User: A tryptophan lies among the phenylalanines of this site on a cupin domain-containing protein from Clostridium. How does a 90-residue minibinder meet that surface?

Target: MSKYFCWAAALLSTKNGIEWHWHTELEFIYIESGTVTLWIGEDQFHLTEGNGIFINTKVLHRLYSPSKALIPNFVFMPSFIAPCDSLIYQKYILPIISYPLPFLIFHINPNGIPET

Starting binder: MEEEEFEEFEEEEEEEEEEEEDDDEDLQEARAILLKMIIIILKIIVVEKEDDDEEEIEELARELSKLFKEPPRRFFRRRFFFRFRRFRFR

Predicted structure:
Amino acid sequence: MSKYFCWAAALLSTKNGIEWHWHTELEFIYIESGTVTLWIGEDQFHLTEGNGIFINTKVLHRLYSPSKALIPNFVFMPSFIAPCDSLIYQKYILPIISYPLPFLIFHINPNGIPET
Amino acid sequence: MEEEEFEEFEEEEEEEEEEEEDDDEDLQEARAILLKMIIIILKIIVVEKEDDDEEEIEELARELSKLFKEPPRRFFRRRFFFRFRRFRFR
């Protein structure tokens, strides 16, 4: 039950990275400070403070920081949100984990002003 | 549960042990925040499939980022000593 969820803040550095792995949990990552190199599948991204990352289940990824980075993150089983036989799960969770979108990278307030 | 880890994991801090059941309110708030984040992901997927609208996707991404900043970090203090699968190592 509650064991299907983890909220933590990882400190990445040149000596401490998160090596290639995948898991059945969903993952959200926010870069609170520093820079992060993300490898995900065959893609590579260089991210900085203010970027957020969503990683779908079963997607290979690796994170590293060339200096230091603080990354709050949520790792959770899809069923942590709601039971697998619930309408919430069927309406909101199942469409995501069965959809072939491996990840999304977000930017917050790229310049503080929306562009419309 | 052994853990891997590691820090307060000694679980001794669970002097808030009396709170492991009381964590339900914290867990429900976490579920609510994560559900909101998940709904935004689904909206982004829909907008992207119907093509388009980079401005709407940016707005949704901005909403998502606010949810990352809104949850109080104390919300997940170590008194939960969550057992993290030990694959995030190194």
């Amino acid at each position: 039950m509650s064991k299907y969820f983890c909220w933590a803040a990882a400190l990445l550095s040149t000596k401490n990275g998160i090596e290639w792995h995948w898991h059945t949990e969903l993952e959200f990552i926010y870069i609170e400070s520093g820079t992060v190199t993300l490898w995900i599948g065959e893609d590579q991204f260089h991210l900085t403070e203010g970027n957020g990352i969503f990683i779908n289940t079963k997607v290979l990824h690796r994170l590293y920081s060339p200096s230091k980075a603080l990354i709050p993150n949520f790792v959770f089983m899809p069923s942590f949100i709601a039971p697998c036989d619930s309408l919430i799960y069927q309406k909101y969770i199942l469409p995501i984990i069965s959809y072939p979108l491996p990840f999304l990278i977000f930017h917050i307030n790229p310049n503080g002003i929306p562009e419309t | 549960m052994e853990e891997e880890e590691f820090e307060e994991f000694e679980e001794e801090e669970e002097e808030e042990e009396e709170e492991e059941e009381d964590d339900d309110e914290d867990l429900q708030e976490a579920r609510a925040i994560l559900l909101k984040m998940i709904i935004i992901i689904l909206k982004i997927i829909v907008v992207e499939k119907e093509d388009d609208d980079e401005e709407e996707i940016e707005e949704l991404a901005r909403e998502l980022s606010k949810l990352f900043k809104e949850p109080p970090r104390r919300f997940f203090r170590r008194r939960f000593f969550f057992r993290f699968r030990r694959f995030r190592f190194r």

Expert: The structures here are computer models, and every effect on binding is predicted from them, not measured. The tryptophan is the target's W7, touched by a binder loop. The binder's first helix lies along a hydrophobic stretch that includes target F28, F76, F80, I81, Y92 and I96, while its second helix covers target Y30, F74 and F106. All swaps are in the binder, and the starting design is the first running best.

User: Is E5→D/P72→A favourable or unfavourable for binding?

Expert: Neither; it looks neutral in the prediction, so the start stays. Binder loop position 5 has no lasting contact with either acid. The new A72, also in a loop, only grazes target W7 and P72, which the proline did not reach. The binder moves, trading a few contacts for others.

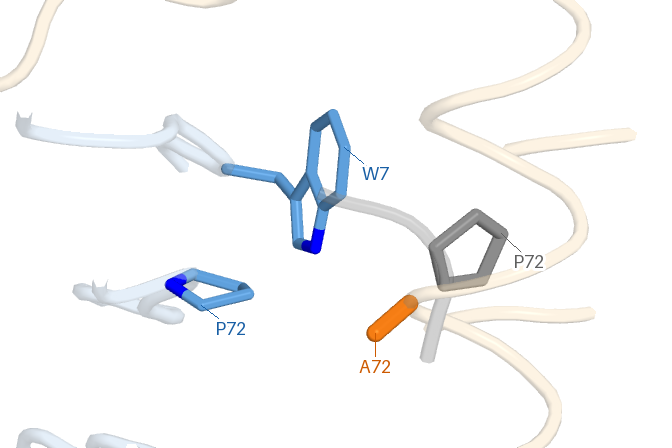
P72→A near target W7 and P72, with the old binder overlaid on the new pose; old side chains are gray, new ones orange and target residues blue. These views use one predicted model apiece and draw its polar contacts as dashes; the text counts only contacts that most of the models share.

User: Would I regret ordering I45→Q/R73→I/F76→W/F87→L?

Expert: Probably; predicted binding gets worse. On the first helix, Q45 keeps the isoleucine's contacts with target Y99 and L101. In the binder's loop region, I73 cannot make the arginine's salt bridge to target E32, W76 loses the phenylalanine's packing against target W7 and F74, and L87 leaves target H21 and H23. These losses may add up.

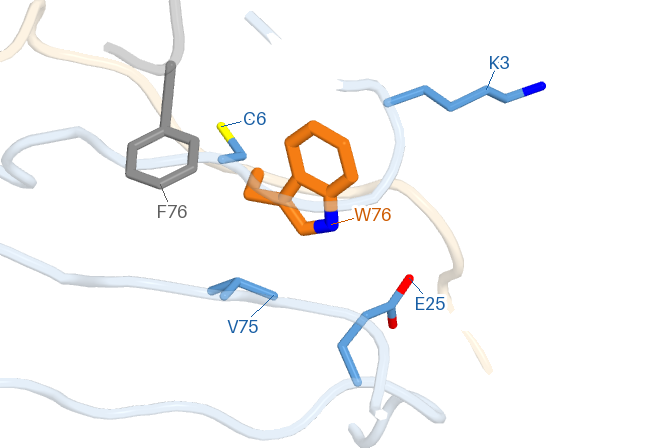
F76→W with target K3, C6, E25 and V75, old binder overlaid.

User: After L34→V/I39→V/I41→F/F76→L, does binding go down?

Expert: Yes, it is predicted to go down. On the first helix, V34 keeps the same partners and F41 adds target L104, but the shorter V39 no longer reaches target Y92. The binder's loop residue L76 holds target W7 and loses F74. Smaller side chains may fill this surface less well, though no swap is tested alone.

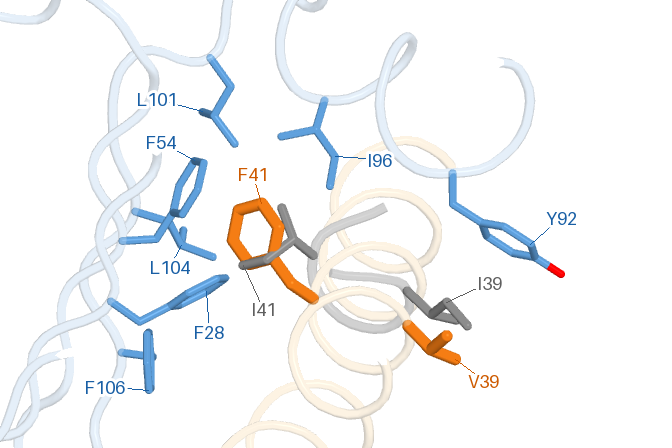
I41→F and I39→V with target F28, F54, Y92, I96 and L104.

User: Identify the impact of I44→F/F68→L/K69→E/F82→Y.

Expert: Computed binding strength decreases. Binder F44 touches target L104, as the isoleucine did. On the second helix, L68 leaves target F28, I29 and Y30 for F5 and W7, keeping F74. Binder E69 gives up the lysine's packing on target Y30 and sits near target E32, where like charges plausibly repel. The loop's Y82 loses target C6.

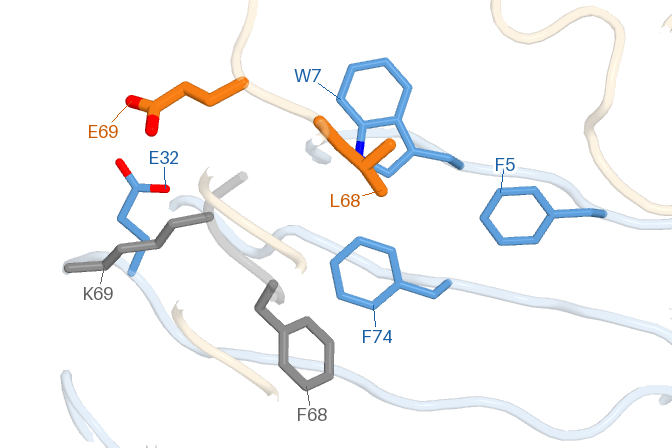
F68→L and K69→E with target F5, W7, E32 and F74, old binder overlaid.

User: Does A30→F/R31→D/K69→R/F76→V improve binding?

Expert: No, predicted binding is far worse, and the model cannot place the binder with confidence, so there are no new contacts to read. Previously, binder A30 touched target F5 and F80, while binder R31 lay against F80 and I81 and hydrogen-bonded to the F80 backbone. A short, acidic aspartate seems a poor substitute there, but the other swaps could also be responsible.

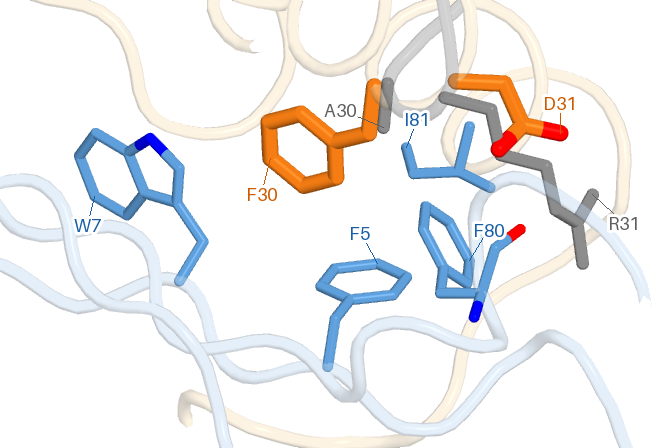
R31→D and A30→F with target F5, W7, F80 and I81.

User: For deciding what to keep, should E4→D/E7→G/I38→L/P71→L bind worse than the running best?

Expert: No, it is expected to bind better, and all four swaps carry forward in the new running best. Binder positions 4 and 7 stay clear of the target. In the first helix, L38 keeps target F28, F76, I93 and I96, drops Y92, and adds L26 and I81. The loop's L71 reaches target F74, which the proline missed. Leucine branches farther from the backbone than isoleucine and may fit this hydrophobic patch better, though either leucine could supply the gain.

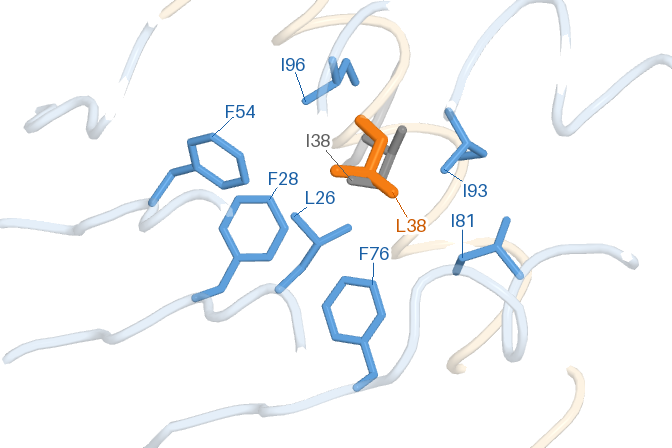
I38→L among target L26, F28, F76, I81, I93 and I96.

User: Is I45→D/F68→L favourable or unfavourable?

Expert: Neither; the prediction is about level, and the running best stands. Binder D45 keeps target Y99 but loses I96 and L101. Binder L68 keeps target F28, Y30, F74 and F106 while releasing I29 and I108. A new hydrogen bond from binder K49 to target Y99 may offset some lost packing.

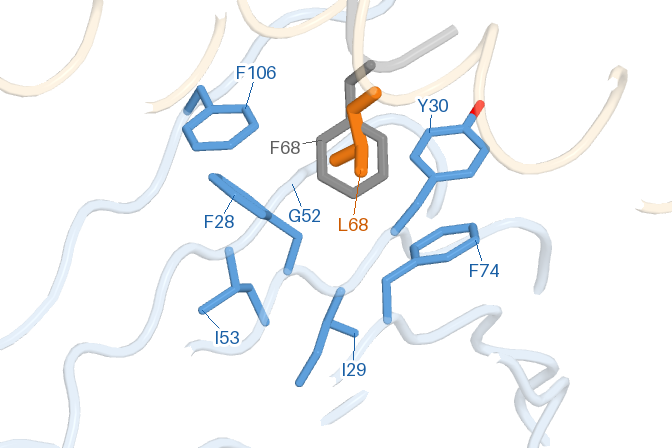
F68→L with target F28, I29, Y30, F74 and F106.

User: Is F81→R/F82→M an order I'd regret?

Expert: Not really; modelled binding is essentially unchanged. In the binder's tail, F81 lay against target F5, whereas R81 just brushes W7. Position 82 trades faint contacts with target C6 and W7 for one with F5. Neither ring seems essential.

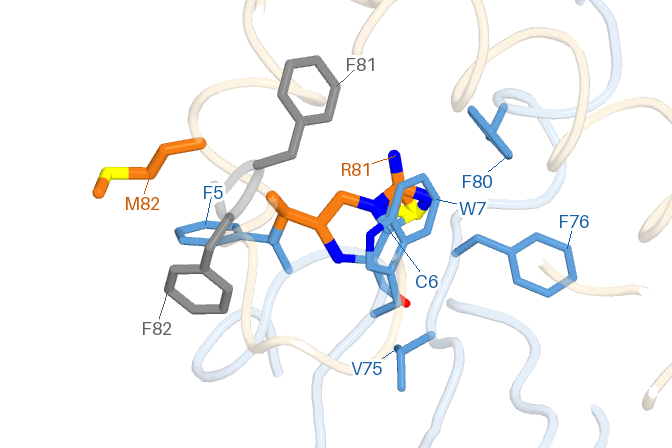
F82→M and F81→R with target F5, C6 and W7, old binder overlaid.

User: Does binding drop after K69→R/F82→K?

Expert: No, it is predicted to stay level. Binder R69 still rests on target I108 but lacks the lysine's hydrogen bond to that backbone, and binder K82 loses the light touch on target C6 and W7. Both interactions look dispensable here.

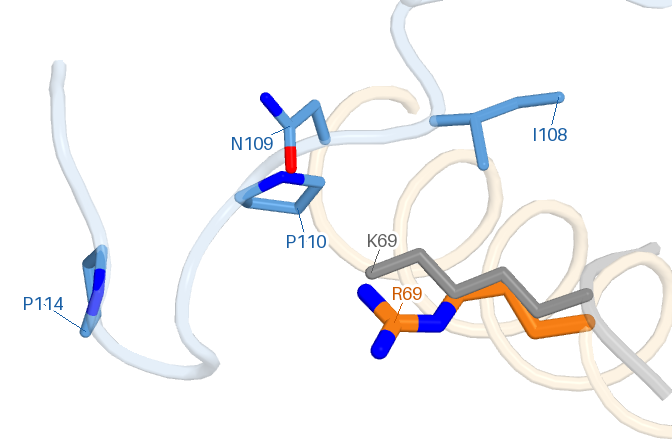
K69→R beside target I108, N109, P110 and P114.

User: What impact does R31→S/I44→A have?

Expert: Predicted binding strength decreases. On the first helix, S31 keeps the hydrogen bond to the target's F80 backbone but no longer covers I81. Position 44 only skims target L104, before and after. As the binder shifts, its L38 also loses target I81 and I93. This suggests that arginine's long side chain is useful for packing, although A44 may share the blame.

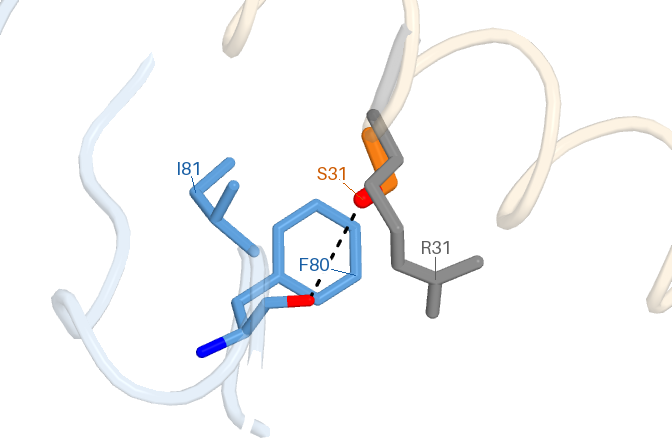
R31→S beside target F80 and I81.

User: Does A30→Y/F68→L improve binding?

Expert: Yes, in the prediction, and both swaps join the running best. Binder A30 had no lasting contact by this stage, whereas binder Y30 lies against target F5, W7, F74 and F80 and hydrogen-bonds to W7. Binder L68 retains target Y30, F74 and F106 but gives up F28, I29 and I108. The tyrosine is the likelier contributor, offering both a ring and a hydroxyl to this aromatic cluster, but it is not tested alone.

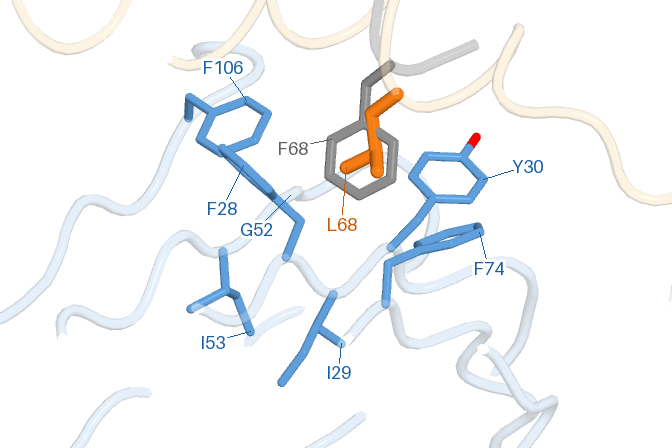
F68→L with target F28, I29, Y30, F74 and F106.

User: Should the L27→F/L64→N/F75→V/F82→I variant bind worse than the running best?

Expert: No, about the same by prediction, so it is not adopted. On the first helix, F27 keeps target F80 and exchanges M1 and S2 for F5. On the second, N64 only grazes target F106, where leucine packed. Binder V75 loses a faint contact with target W7, and binder I82 leaves target S2, K3 and C6. A salt bridge from binder R73 to target E32 may compensate.

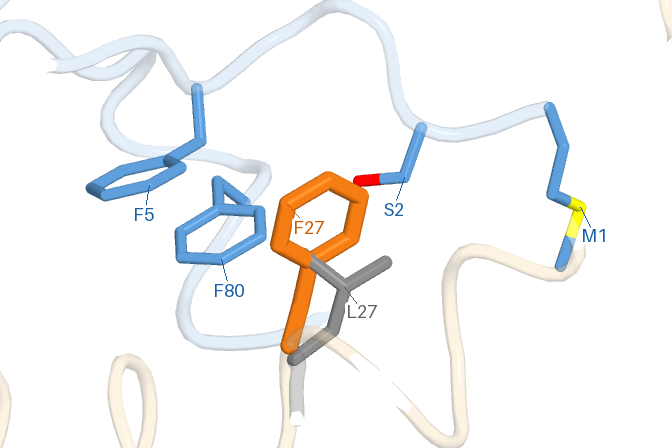
L27→F with target M1, S2, F5 and F80.

User: State whether M37→E/L64→T/L68→M/F75→L is favourable or unfavourable.

Expert: Unfavourable, by a large predicted margin. Binder E37 still touches target F28, putting a charge against a hydrophobic ring, which is probably costly. Binder T64 keeps target F106, while M68 exchanges target F74 and F106 for F28 and I29. Binder L75 no longer brushes target W7, and binder R73 also comes away from it.

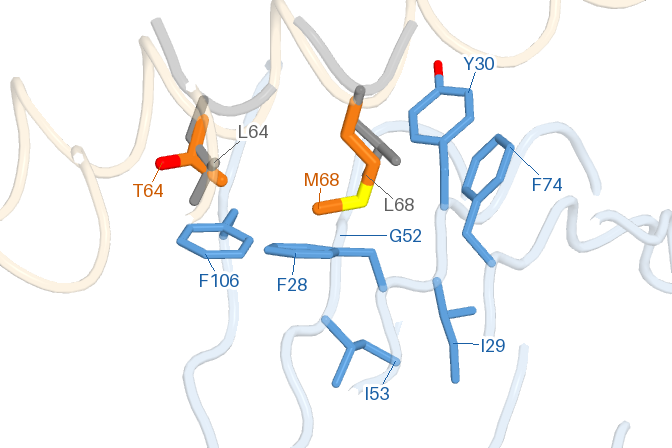
L68→M and L64→T with target F28, I29, Y30, F74 and F106.

User: Would I regret ordering L27→F/I44→L/R77→L/F81→I?

Expert: Probably; computed binding gets worse. Binder F27 holds only target F80, losing M1 and S2, and binder L44 loosens the contact with target L104. Loop positions 77 and 81 make no lasting contact either way. Binder R31 and L38 both lose target I81, which may matter more than F27, a swap tolerated earlier.

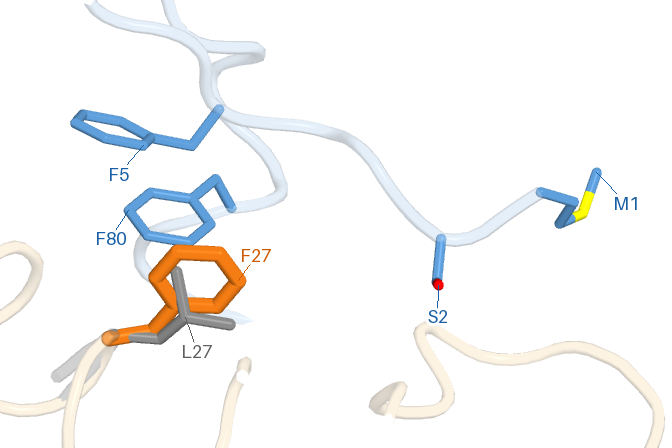
L27→F near target M1, S2, F5 and F80.

User: Does binding go down with E5→D/F9→Y?

Expert: No, it stays level in the model. Both positions lie in the binder's opening loop without lasting target contacts, before or after, so these conservative swaps have little to act on.

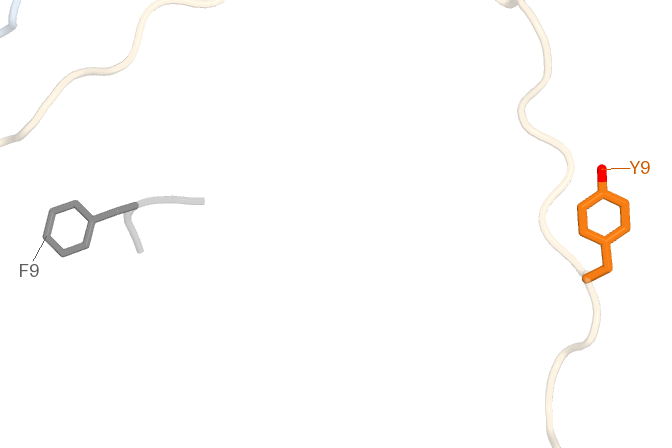
F9→Y, old binder overlaid, with no target residue close enough to draw.

User: Identify the impact of L35→N/L64→H/F81→L/F82→W.

Expert: Binding strength is predicted to decrease. On the first helix, polar N35 keeps target I81 but loses the leucine's contact with I88. Binder H64 adds target F28 to F106, L81 stays unengaged, and W82 moves from target S2, K3 and C6 to W7. Binder Y30 also loses its hydrogen bond to target W7, which may contribute alongside the weaker hydrophobic cover.

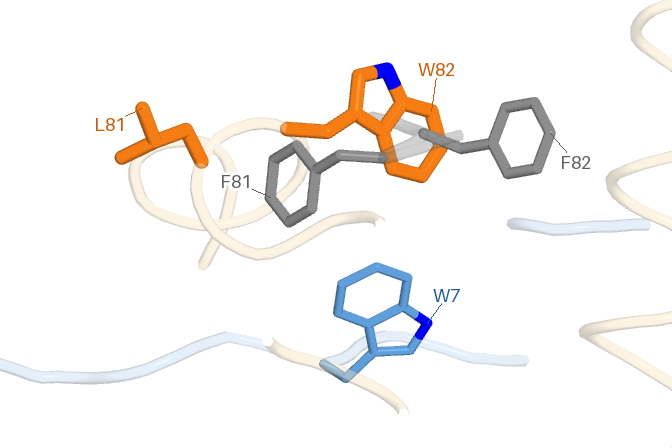
F82→W and F81→L near target W7, old binder overlaid.

User: Does E16→P/L64→M/L68→I/R73→M improve binding?

Expert: No, it makes predicted binding worse. Binder position 16 stays out of contact, and M64 adds target F28 to F106. Binder I68 keeps target Y30 but trades F74 and F106 for I108, while M73 loses the arginine's contacts with target W7 and P72. Binder Y30 loses target F5 and its hydrogen bond to W7, so a loosened aromatic cluster is a plausible cause.

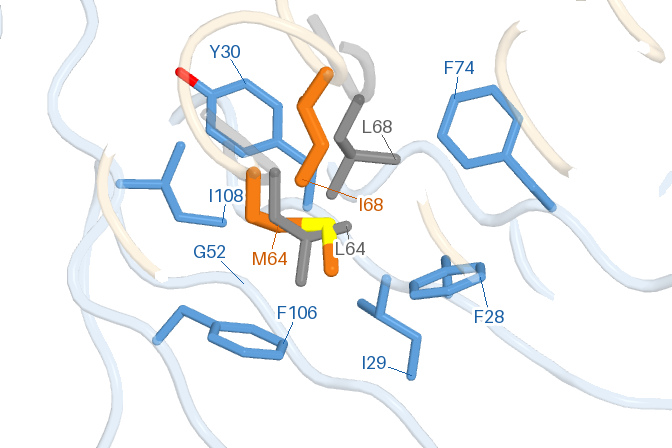
L68→I and L64→M with target F28, Y30, F74, F106 and I108.

User: Which design is best overall?

Expert: The one carrying E4→D/E7→G/A30→Y/I38→L/F68→L/P71→L. It is predicted to bind far better than the start, with a confidently modelled interface.

Final binder: MEEDEFGEFEEEEEEEEEEEEDDDEDLQEYRAILLKMLIIILKIIVVEKEDDDEEEIEELARELSKLLKELPRRFFRRRFFFRFRRFRFR

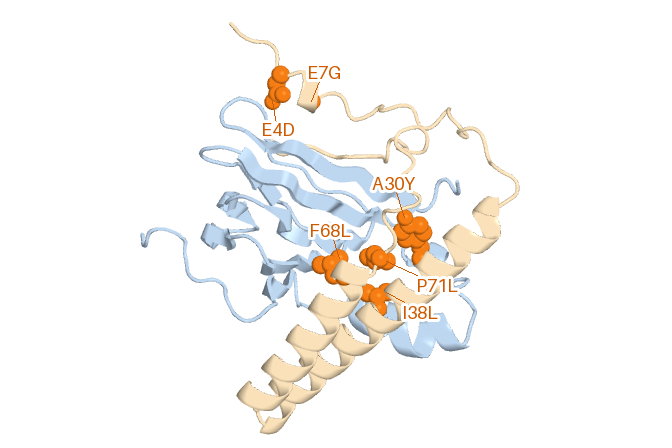
The final complex, with the target pale blue, the binder pale orange and side chains that differ from the start as orange spheres.

User: What does this target want from a binder?

Expert: The predictions favor a helix with a continuous hydrophobic face. Binder L34, L35, M37, L38, I41 and L42 together cover target F28, F76, I81, I88, Y92 and I96. At one end, they favor tyrosine at binder position 30, packing among the target's rings and hydrogen-bonding to W7, followed by a long arginine at 31 across target F80 and I81. Leucines at binder 68 and 71 meet target F74, with binder R73 and F76 against target W7. The binder's opening loop and positions 81 and 82 look more forgiving.

The predictions argue against acids at binder 31, 37 or 69, a polar residue at 35, and replacing binder I44, R73 or F76. Each of those changes appears only alongside other swaps, so these are cautions rather than isolated effects.